Substitutions in a minibinder against a bacterial CULT domain-containing protein

The target was a CULT domain-containing protein from bacteria.

Target sequence: MFLYISHHSNQIQNKTDFLRETSKEQEKVVDEEEVIVCRNCKSVITTLDKVISQNGKHIHFFVNPLGIIFEIGCFLSAKGCVETGDSTLEYTWFPGYEWRISTCSSCNLHLGWRYSSGAKSFYGLILERLLY

Starting minibinder sequence: NREERLRKMLRNMDESDLRSILIQLIRIRGKRLGDSEEERAQLAIVYDLSKEEMEEAIVIFVRELKRNQ

Predicted complex (target, then binder):
């Protein structure tokens, strides 16, 4: 079976626009500490003001060696996560960044990875495992 | 079922994200099979596929990778 393609995209803007549109209808003050919680146990993982871009995008789609597709959001910090294992560059999706597995500190659900390169770090979190 | 959830996810993606996923799958398969010639041939045509062709190709690759575990 053989394969085919084509095109360009920007998903990060659509998520941001959705959140802004919801806020406009209520004239709500933008709450930079609006919480993002673990889907499984509802403990606080991070907040909306921690959203960042990496390589020009907040949202990335990555596939692991088993063919599992992850929708990853990039965050500057995620205080509700804990990391396990040693850092490694092996199979990293962000060139130059080592990663460690990040799990929910309360229920241990795998939420993503912490990426580090020298003094720089960020979290790549699996968006379907979070609730906004 | 899982395949139906995958198709729904892909339908809501734009073409550049679909292409990124498909390229990643082609490379994973090529590495698993050790067939760099087929991998290169598949990569060469990725930019010629329509959105629907990419969606279907991704489903086929994911199904193949699961079956060969």
């Amino acid at each position: 079976m053989f394969l085919y393609i084509s095109h360009h995209s920007n998903q990060i803007q659509n998520k941001t626009d959705f959140l802004r549109e919801t806020s406009k209808e209520q004239e709500k003050v933008v709450d930079e500490e609006e919480v993002i919680v673990c889907r499984n146990c509802k403990s606080v993982i991070t907040t909306l003001d921690k959203v960042i871009s990496q390589n020009g995008k907040h949202i990335h789609f990555f596939v692991n060696p088993l063919g599992i597709i992850f929708e990853i959001g990039c965050f500057l910090s995620a205080k509700g996560c804990v990391e396990t294992g040693d850092s490694t560059l092996e199979y990293t999706w962000f060139p130059g960044y080592e990663w460690r597995i990040s799990t929910c500190s309360s229920c241990n659900l795998h939420l993503g990875w912490r990426y580090s390169s020298g003094a720089k770090s960020f979290y790549g979190l699996i968006l379907e495992r979070l609730l906004y | 079922n899982r395949e139906e959830r995958l198709r729904k996810m892909l339908r809501n993606m734009d073409e550049s994200d679909l292409r990124s996923i498909l390229i990643q799958l082609i490379r994973i398969r090529g590495k698993r099979l050790g067939d760099s010639e087929e991998e290169r041939a598949q990569l060469a045509i990725v930019y010629d596929l329509s959105k629907e062709e990419m969606e279907e190709a991704i489903v086929i690759f994911v199904r193949e990778l699961k079956r060969n575990q």

All structures and binding outcomes described here were predicted by computation, and none was measured experimentally.

1. The first design carried D17V/I60Q. Binder Asp17 had formed a salt bridge with target Lys57 and rested against target Phe61, while Ile60 had no stable contact. Predicted binding was essentially unchanged, and the starting sequence remained the current lead. In a shifted pose, Val17 kept the Phe61 contact without the salt bridge, suggesting that this charge pair was dispensable here.

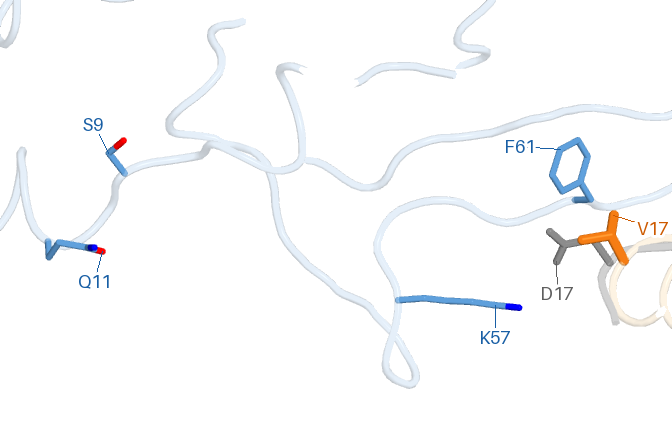
D17V near target Lys57 and Phe61, with the old side chain gray, the new one orange and target residues blue. In every panel, a dashed line is a polar contact in that particular model; the discussion ignores those that don't recur across predictions.

2. In D14Q/Q24M/M54F, only Gln24 had engaged the target, hydrogen bonding to the backbone of Phe61 and Val63 and touching Phe62 and Val63. The design was inferior by the score. The binder docked differently, and Met24 retained only the nonpolar contacts, possibly a poor exchange for the hydrogen bonds.

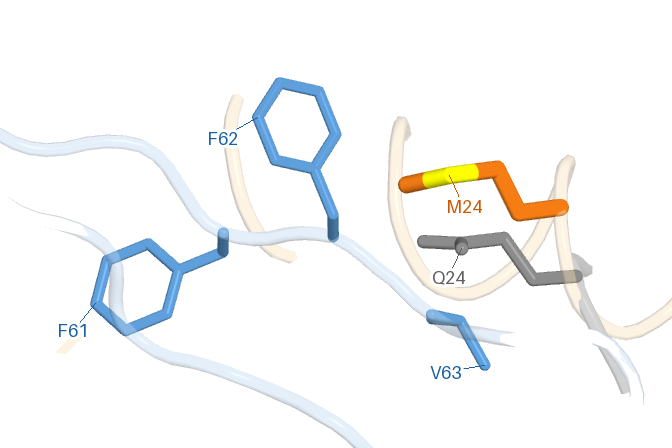
Q24M beside target Phe61, Phe62 and Val63.

3. E15R/E38Y replaced two binder glutamates that had no lasting target contact. Predicted binding was reduced. The pose moved, but neither new residue engaged the target, so the contacts left the loss unexplained.

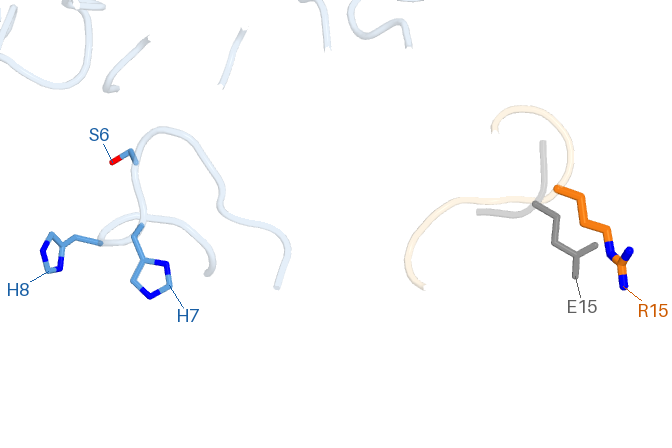
E15R with target Ser6, His7 and His8.

4. I28A/F61M altered binder Ile28, which had lain against target Val63 and Pro65, and the binder's own Phe61, which had no persistent partner. The pair was predicted to destabilize the complex. Neither replacement held a contact in the resulting, different pose; alanine was probably too short to cover this hydrophobic patch.

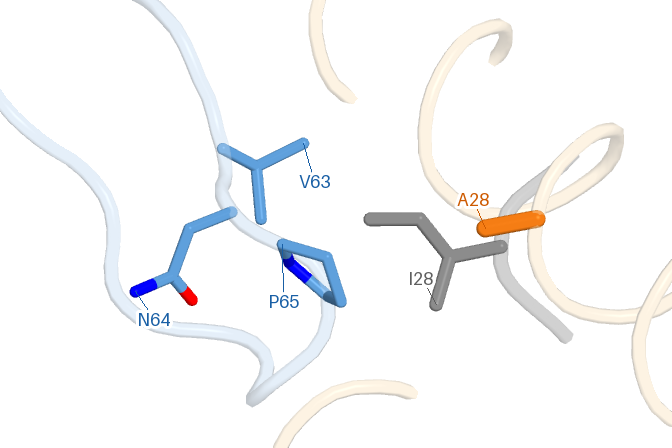
I28A near target Val63, Asn64 and Pro65.

5. R2E/I21L changed the unengaged binder Arg2 along with Ile21, which had touched target Phe61, Val63 and Ile69. This design was superior by the score and became the current lead. The binder adopted a different pose, with Leu21 against Val63 and Ile69. Leucine's shape and helical preference may have helped, although a contribution from Glu2 could not be excluded.

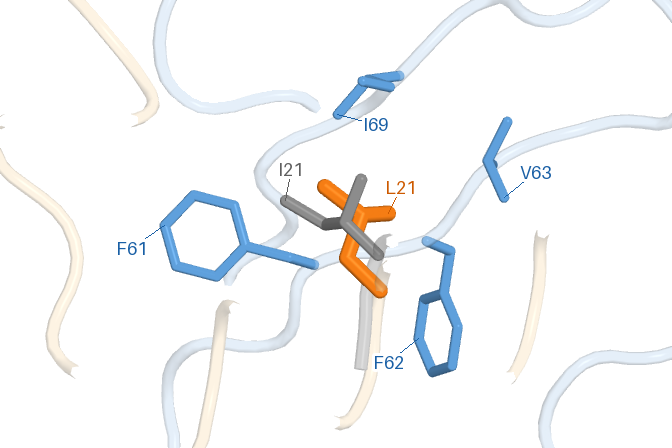
I21L among target Phe61, Phe62, Val63 and Ile69.

6. L25A/I28L modified two helix 2 residues that had both contacted target Val63, with Ile28 also meeting Pro65. Predicted binding improved, and both substitutions were carried forward. Ala25 only grazed Val63, whereas Leu28 spanned target Val63, Asn64, Pro65 and Tyr91. Binder Lys31 also reached Tyr91, and Lys66 reached target Gly67. Less bulk at position 25 may have let the helix settle against these loops.

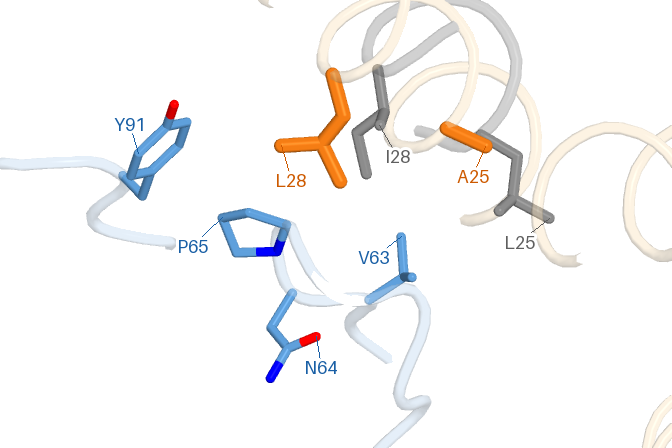
I28L and L25A with target Val63, Asn64, Pro65 and Tyr91.

7. M9I/Q24W replaced binder Met9, a partner of target Ile69, and Gln24, with its two backbone hydrogen bonds. The design was far inferior by the score. No reliable binding arrangement emerged. The large indole may have been hard to accommodate beside the target strand.

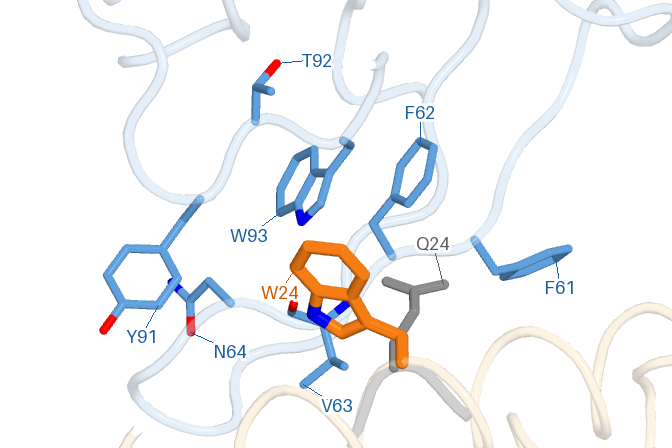
Q24W overlaid on the earlier pose, near target Phe61 to Asn64 and Tyr91 to Trp93.

8. D17I/L28I/L65H/Q69F affected four interface residues. Binder Asp17 had engaged target Lys57 and Phe61, Leu28 the patch from Val63 to Pro65 with Tyr91, Leu65 target Gly67, and Gln69 target Leu66. Predicted binding was greatly reduced. The binder could not be placed with confidence; undoing the leucine at position 28 was one plausible cause among four.

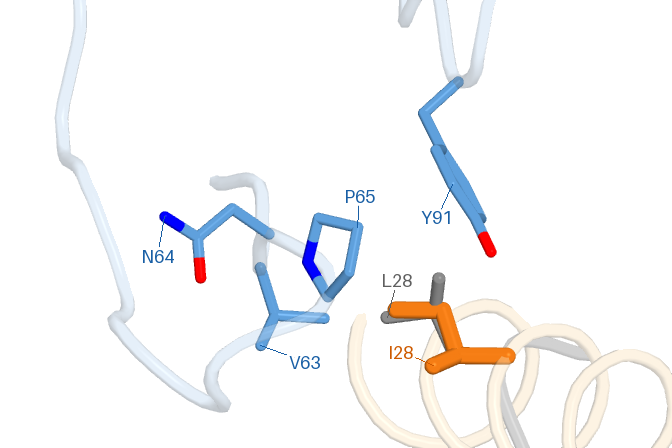
L28I with target Val63, Asn64, Pro65 and Tyr91.

9. In M13R/L21V, binder Met13 had rested on target Phe61, and Leu21 on Phe62, Val63 and Ile69. These substitutions were predicted to destabilize the complex severely. The docking became uncertain, perhaps because a charge and a shorter side chain together disrupted one hydrophobic cluster.

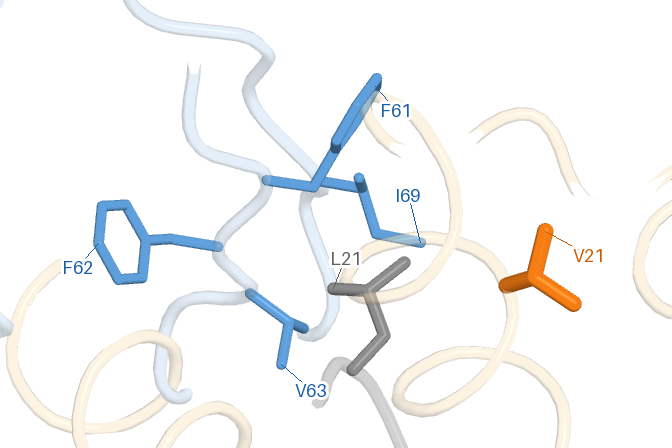
L21V overlaid on the earlier pose, among target Phe61, Phe62, Val63 and Ile69.

10. M13L/L28M exchanged residue types between binder Met13, on target Phe61, and Leu28, on Val63, Asn64, Pro65 and Tyr91. By the score, the result was far inferior. Leu13 still met Phe61, but Met28 missed Tyr91, and binder Leu21 lost Val63. Side-chain shape therefore appeared to matter as well as hydrophobicity.

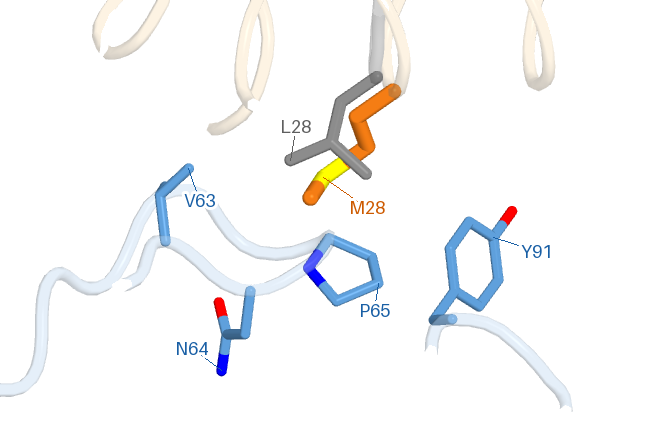
L28M beside target Val63, Asn64, Pro65 and Tyr91.

11. L21E/I58V altered binder Leu21, seated on target Phe62, Val63 and Ile69, and Ile58, which had only brushed Ile69. Predicted binding was sharply reduced. No dependable pose was found, most likely because burying a carboxylate among nonpolar side chains is costly.

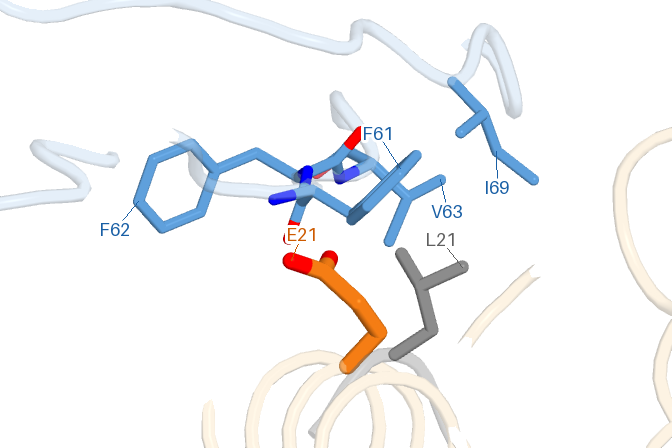
L21E overlaid on the earlier pose, with target Phe61, Phe62, Val63 and Ile69.

12. A25I/L65K/K66L changed binder Ala25, marginally touching target Val63, and Leu65 and Lys66, both against target Gly67. The design was inferior by the score. Lys65 still met Gly67 and Ile25 only skimmed Val63, while Leu66 disengaged. As the pose shifted, binder Met9 lost target Ile69, and Leu21 and Leu28 lost Val63. Added bulk at position 25 may have displaced the helix.

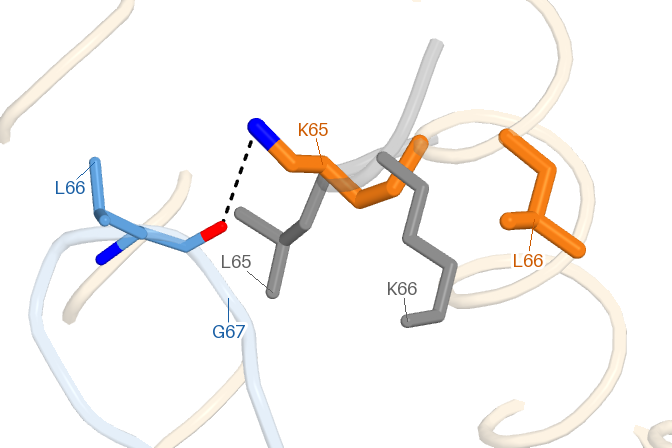
L65K and K66L near target Leu66 and Gly67, with the old binder overlaid on the new pose.

13. S20L/K66Y replaced binder Ser20, which had no regular contact, and Lys66, which had adjoined target Gly67. A large destabilization of the complex was predicted. Leu20 found no partner and Tyr66 only brushed target Leu66, changes too small to explain the size of the loss.

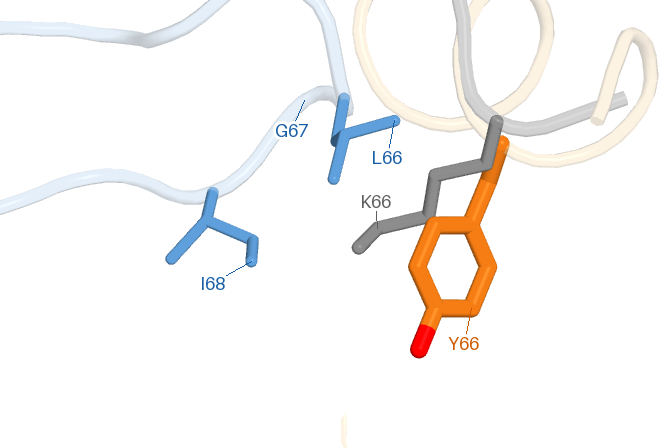
K66Y with target Leu66, Gly67 and Ile68.

14. N12R/Q24V/R32L/L65Q combined four substitutions. Binder Gln24 had hydrogen bonded to the backbone of target Phe61 and Val63, Arg32 to that of Pro65, and Leu65 had touched Gly67; Asn12 had been unengaged. Predicted binding improved, making this the current lead. In a shifted pose, Val24 met target Phe62, Leu32 covered Pro65 and Tyr91, and Gln65 stayed on Gly67. Binder Phe61 gained target Val63, while Lys66 left Gly67. Close nonpolar fit seemed able to replace the hydrogen bonds, with compact valine perhaps fitting where methionine and tryptophan had not, though no substitution was isolated.

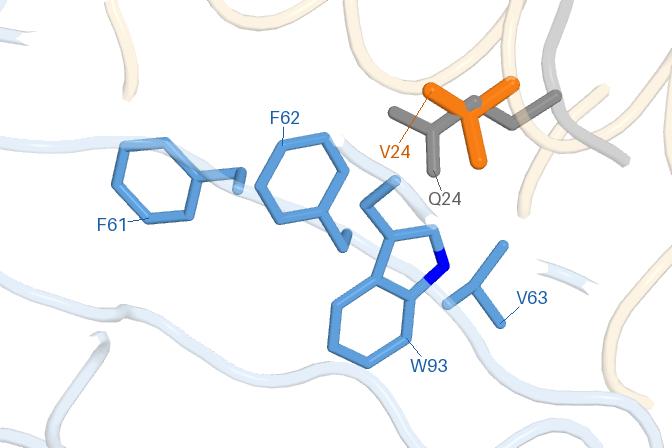
Q24V beside target Phe61, Phe62, Val63 and Trp93.

15. In L6A/M9I/S20D, binder Leu6 had grazed target Ile69, Met9 had lain against it, and Ser20 had just reached target Lys57. The set was predicted to stabilize the complex and was retained. With the pose shifted, Ala6 still grazed Ile69, Ile9 touched both Phe61 and Ile69, and Asp20 formed a salt bridge with Lys57. Binder Glu2 reached target Ile68, while Arg5 bonded to the Ile69 backbone and paired with Glu128. Helix 1 had apparently seated better. That Ile9 was tolerated here also pointed toward Trp24 as the problem in design 7.

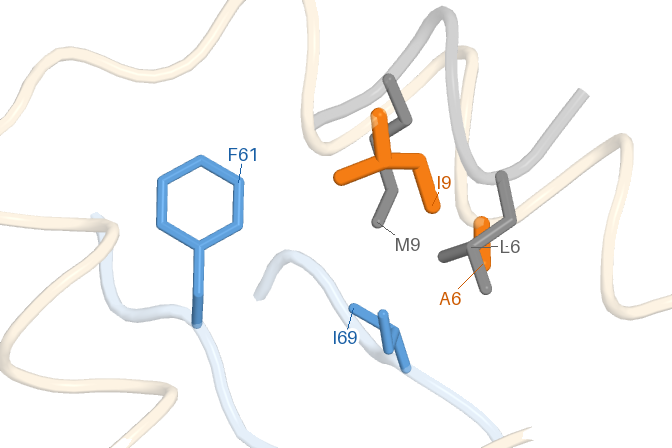
M9I and L6A near target Phe61 and Ile69, with the old binder overlaid on the new pose.

16. A25D/L28G changed binder Ala25, at the edge of target Val63, and Leu28, which had covered Asn64, Pro65 and Tyr91. Predicted binding was greatly reduced. The model gave no trustworthy pose. Glycine removed a side chain and can weaken a helix, while aspartate probably placed a charge near a nonpolar surface.

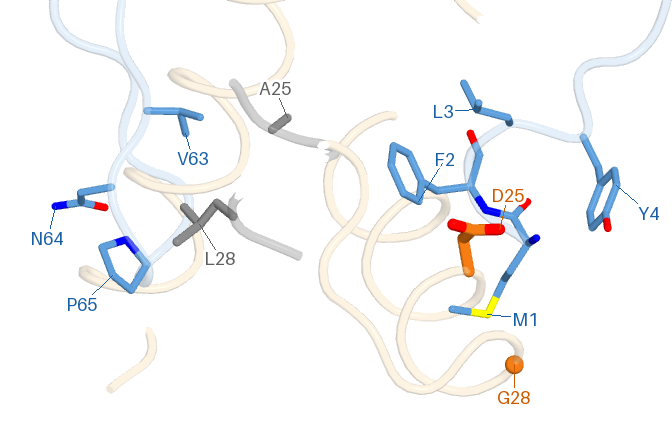
L28G and A25D overlaid on the earlier pose, with target Met1 to Tyr4 and Val63 to Pro65.

17. L21F/Q42R replaced binder Leu21, by then touching target Phe61, Phe62, Val63 and Ile69, and the unengaged Gln42. The design proved far inferior by the score. Its placement was unreliable, suggesting that an aromatic ring overfilled the space that leucine occupied.

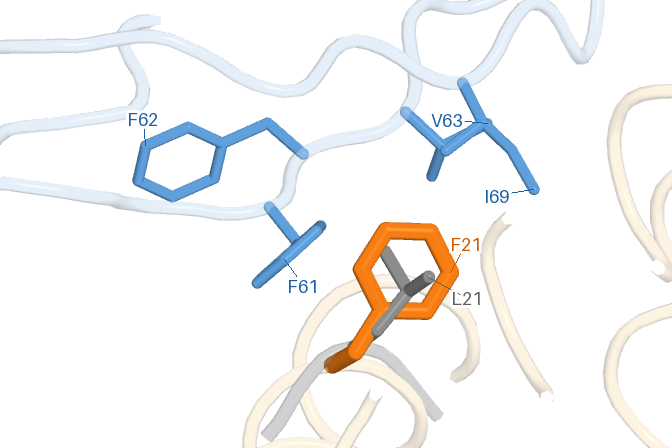
L21F among target Phe61, Phe62, Val63 and Ile69.

18. E53Q/A57V/E64Q altered three residues of binder helix 4, none in sustained contact with the target. Predicted binding was reduced. The replacements also stayed unengaged, and binder Val62 gained target Gly67, so the contacts offered no explanation.

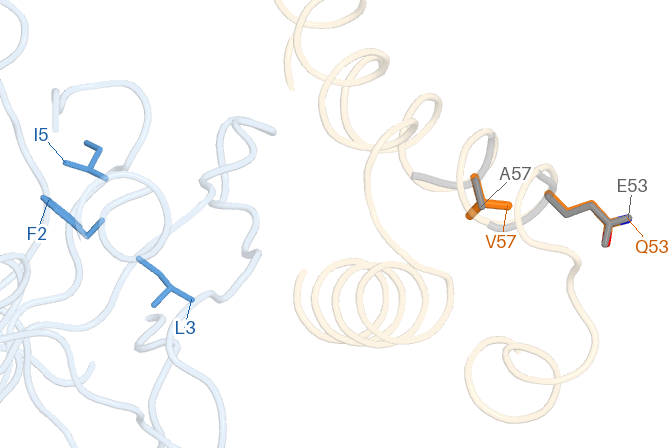
A57V and E53Q with target Phe2, Leu3 and Ile5.

The best overall was design 15, which accumulated the substitutions of designs 5, 6, 14 and 15. It was far superior to the start by the score, and its interface was predicted with confidence.

Final minibinder sequence: NEEERARKILRRMDESDLRDLLIVAIRLRGKLLGDSEEERAQLAIVYDLSKEEMEEAIVIFVREQKRNQ

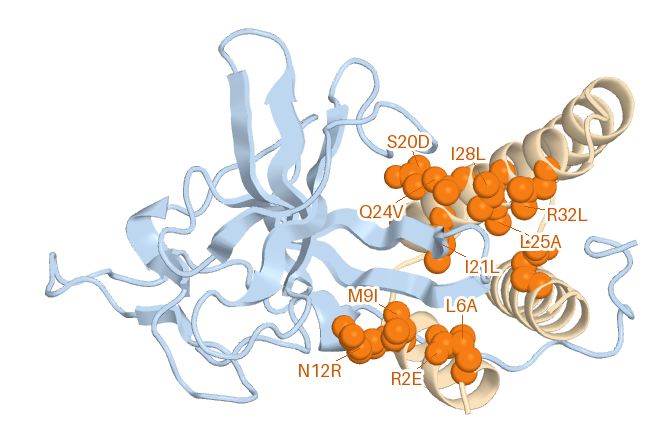
The final complex, with the target pale blue, the binder pale orange and side chains that differ from the start as orange spheres.

The predictions favored closely fitted aliphatic side chains over two target surfaces. On the strand face formed by Phe61, Phe62, Val63 and Ile69, they favored binder Leu21, supported by Ile9, Met13 and a compact Val24. On the adjoining patch of Asn64, Pro65 and Tyr91, they favored Leu28 and Leu32, with a small Ala25 nearby. Complementary charges lined the rim of the final model: binder Asp17 and Asp20 paired with target Lys57, Arg5 with Glu128, and Arg12 with Glu71. Binder Gln65 and Gln69 lay along the target loop at Leu66.

Because substitutions were always tested in groups, these preferences remain inferences. The predictions argued against shrinking, enlarging or charging position 21, replacing leucine at 28 or methionine at 13, placing long or bulky residues at 24, and adding bulk or charge at 25.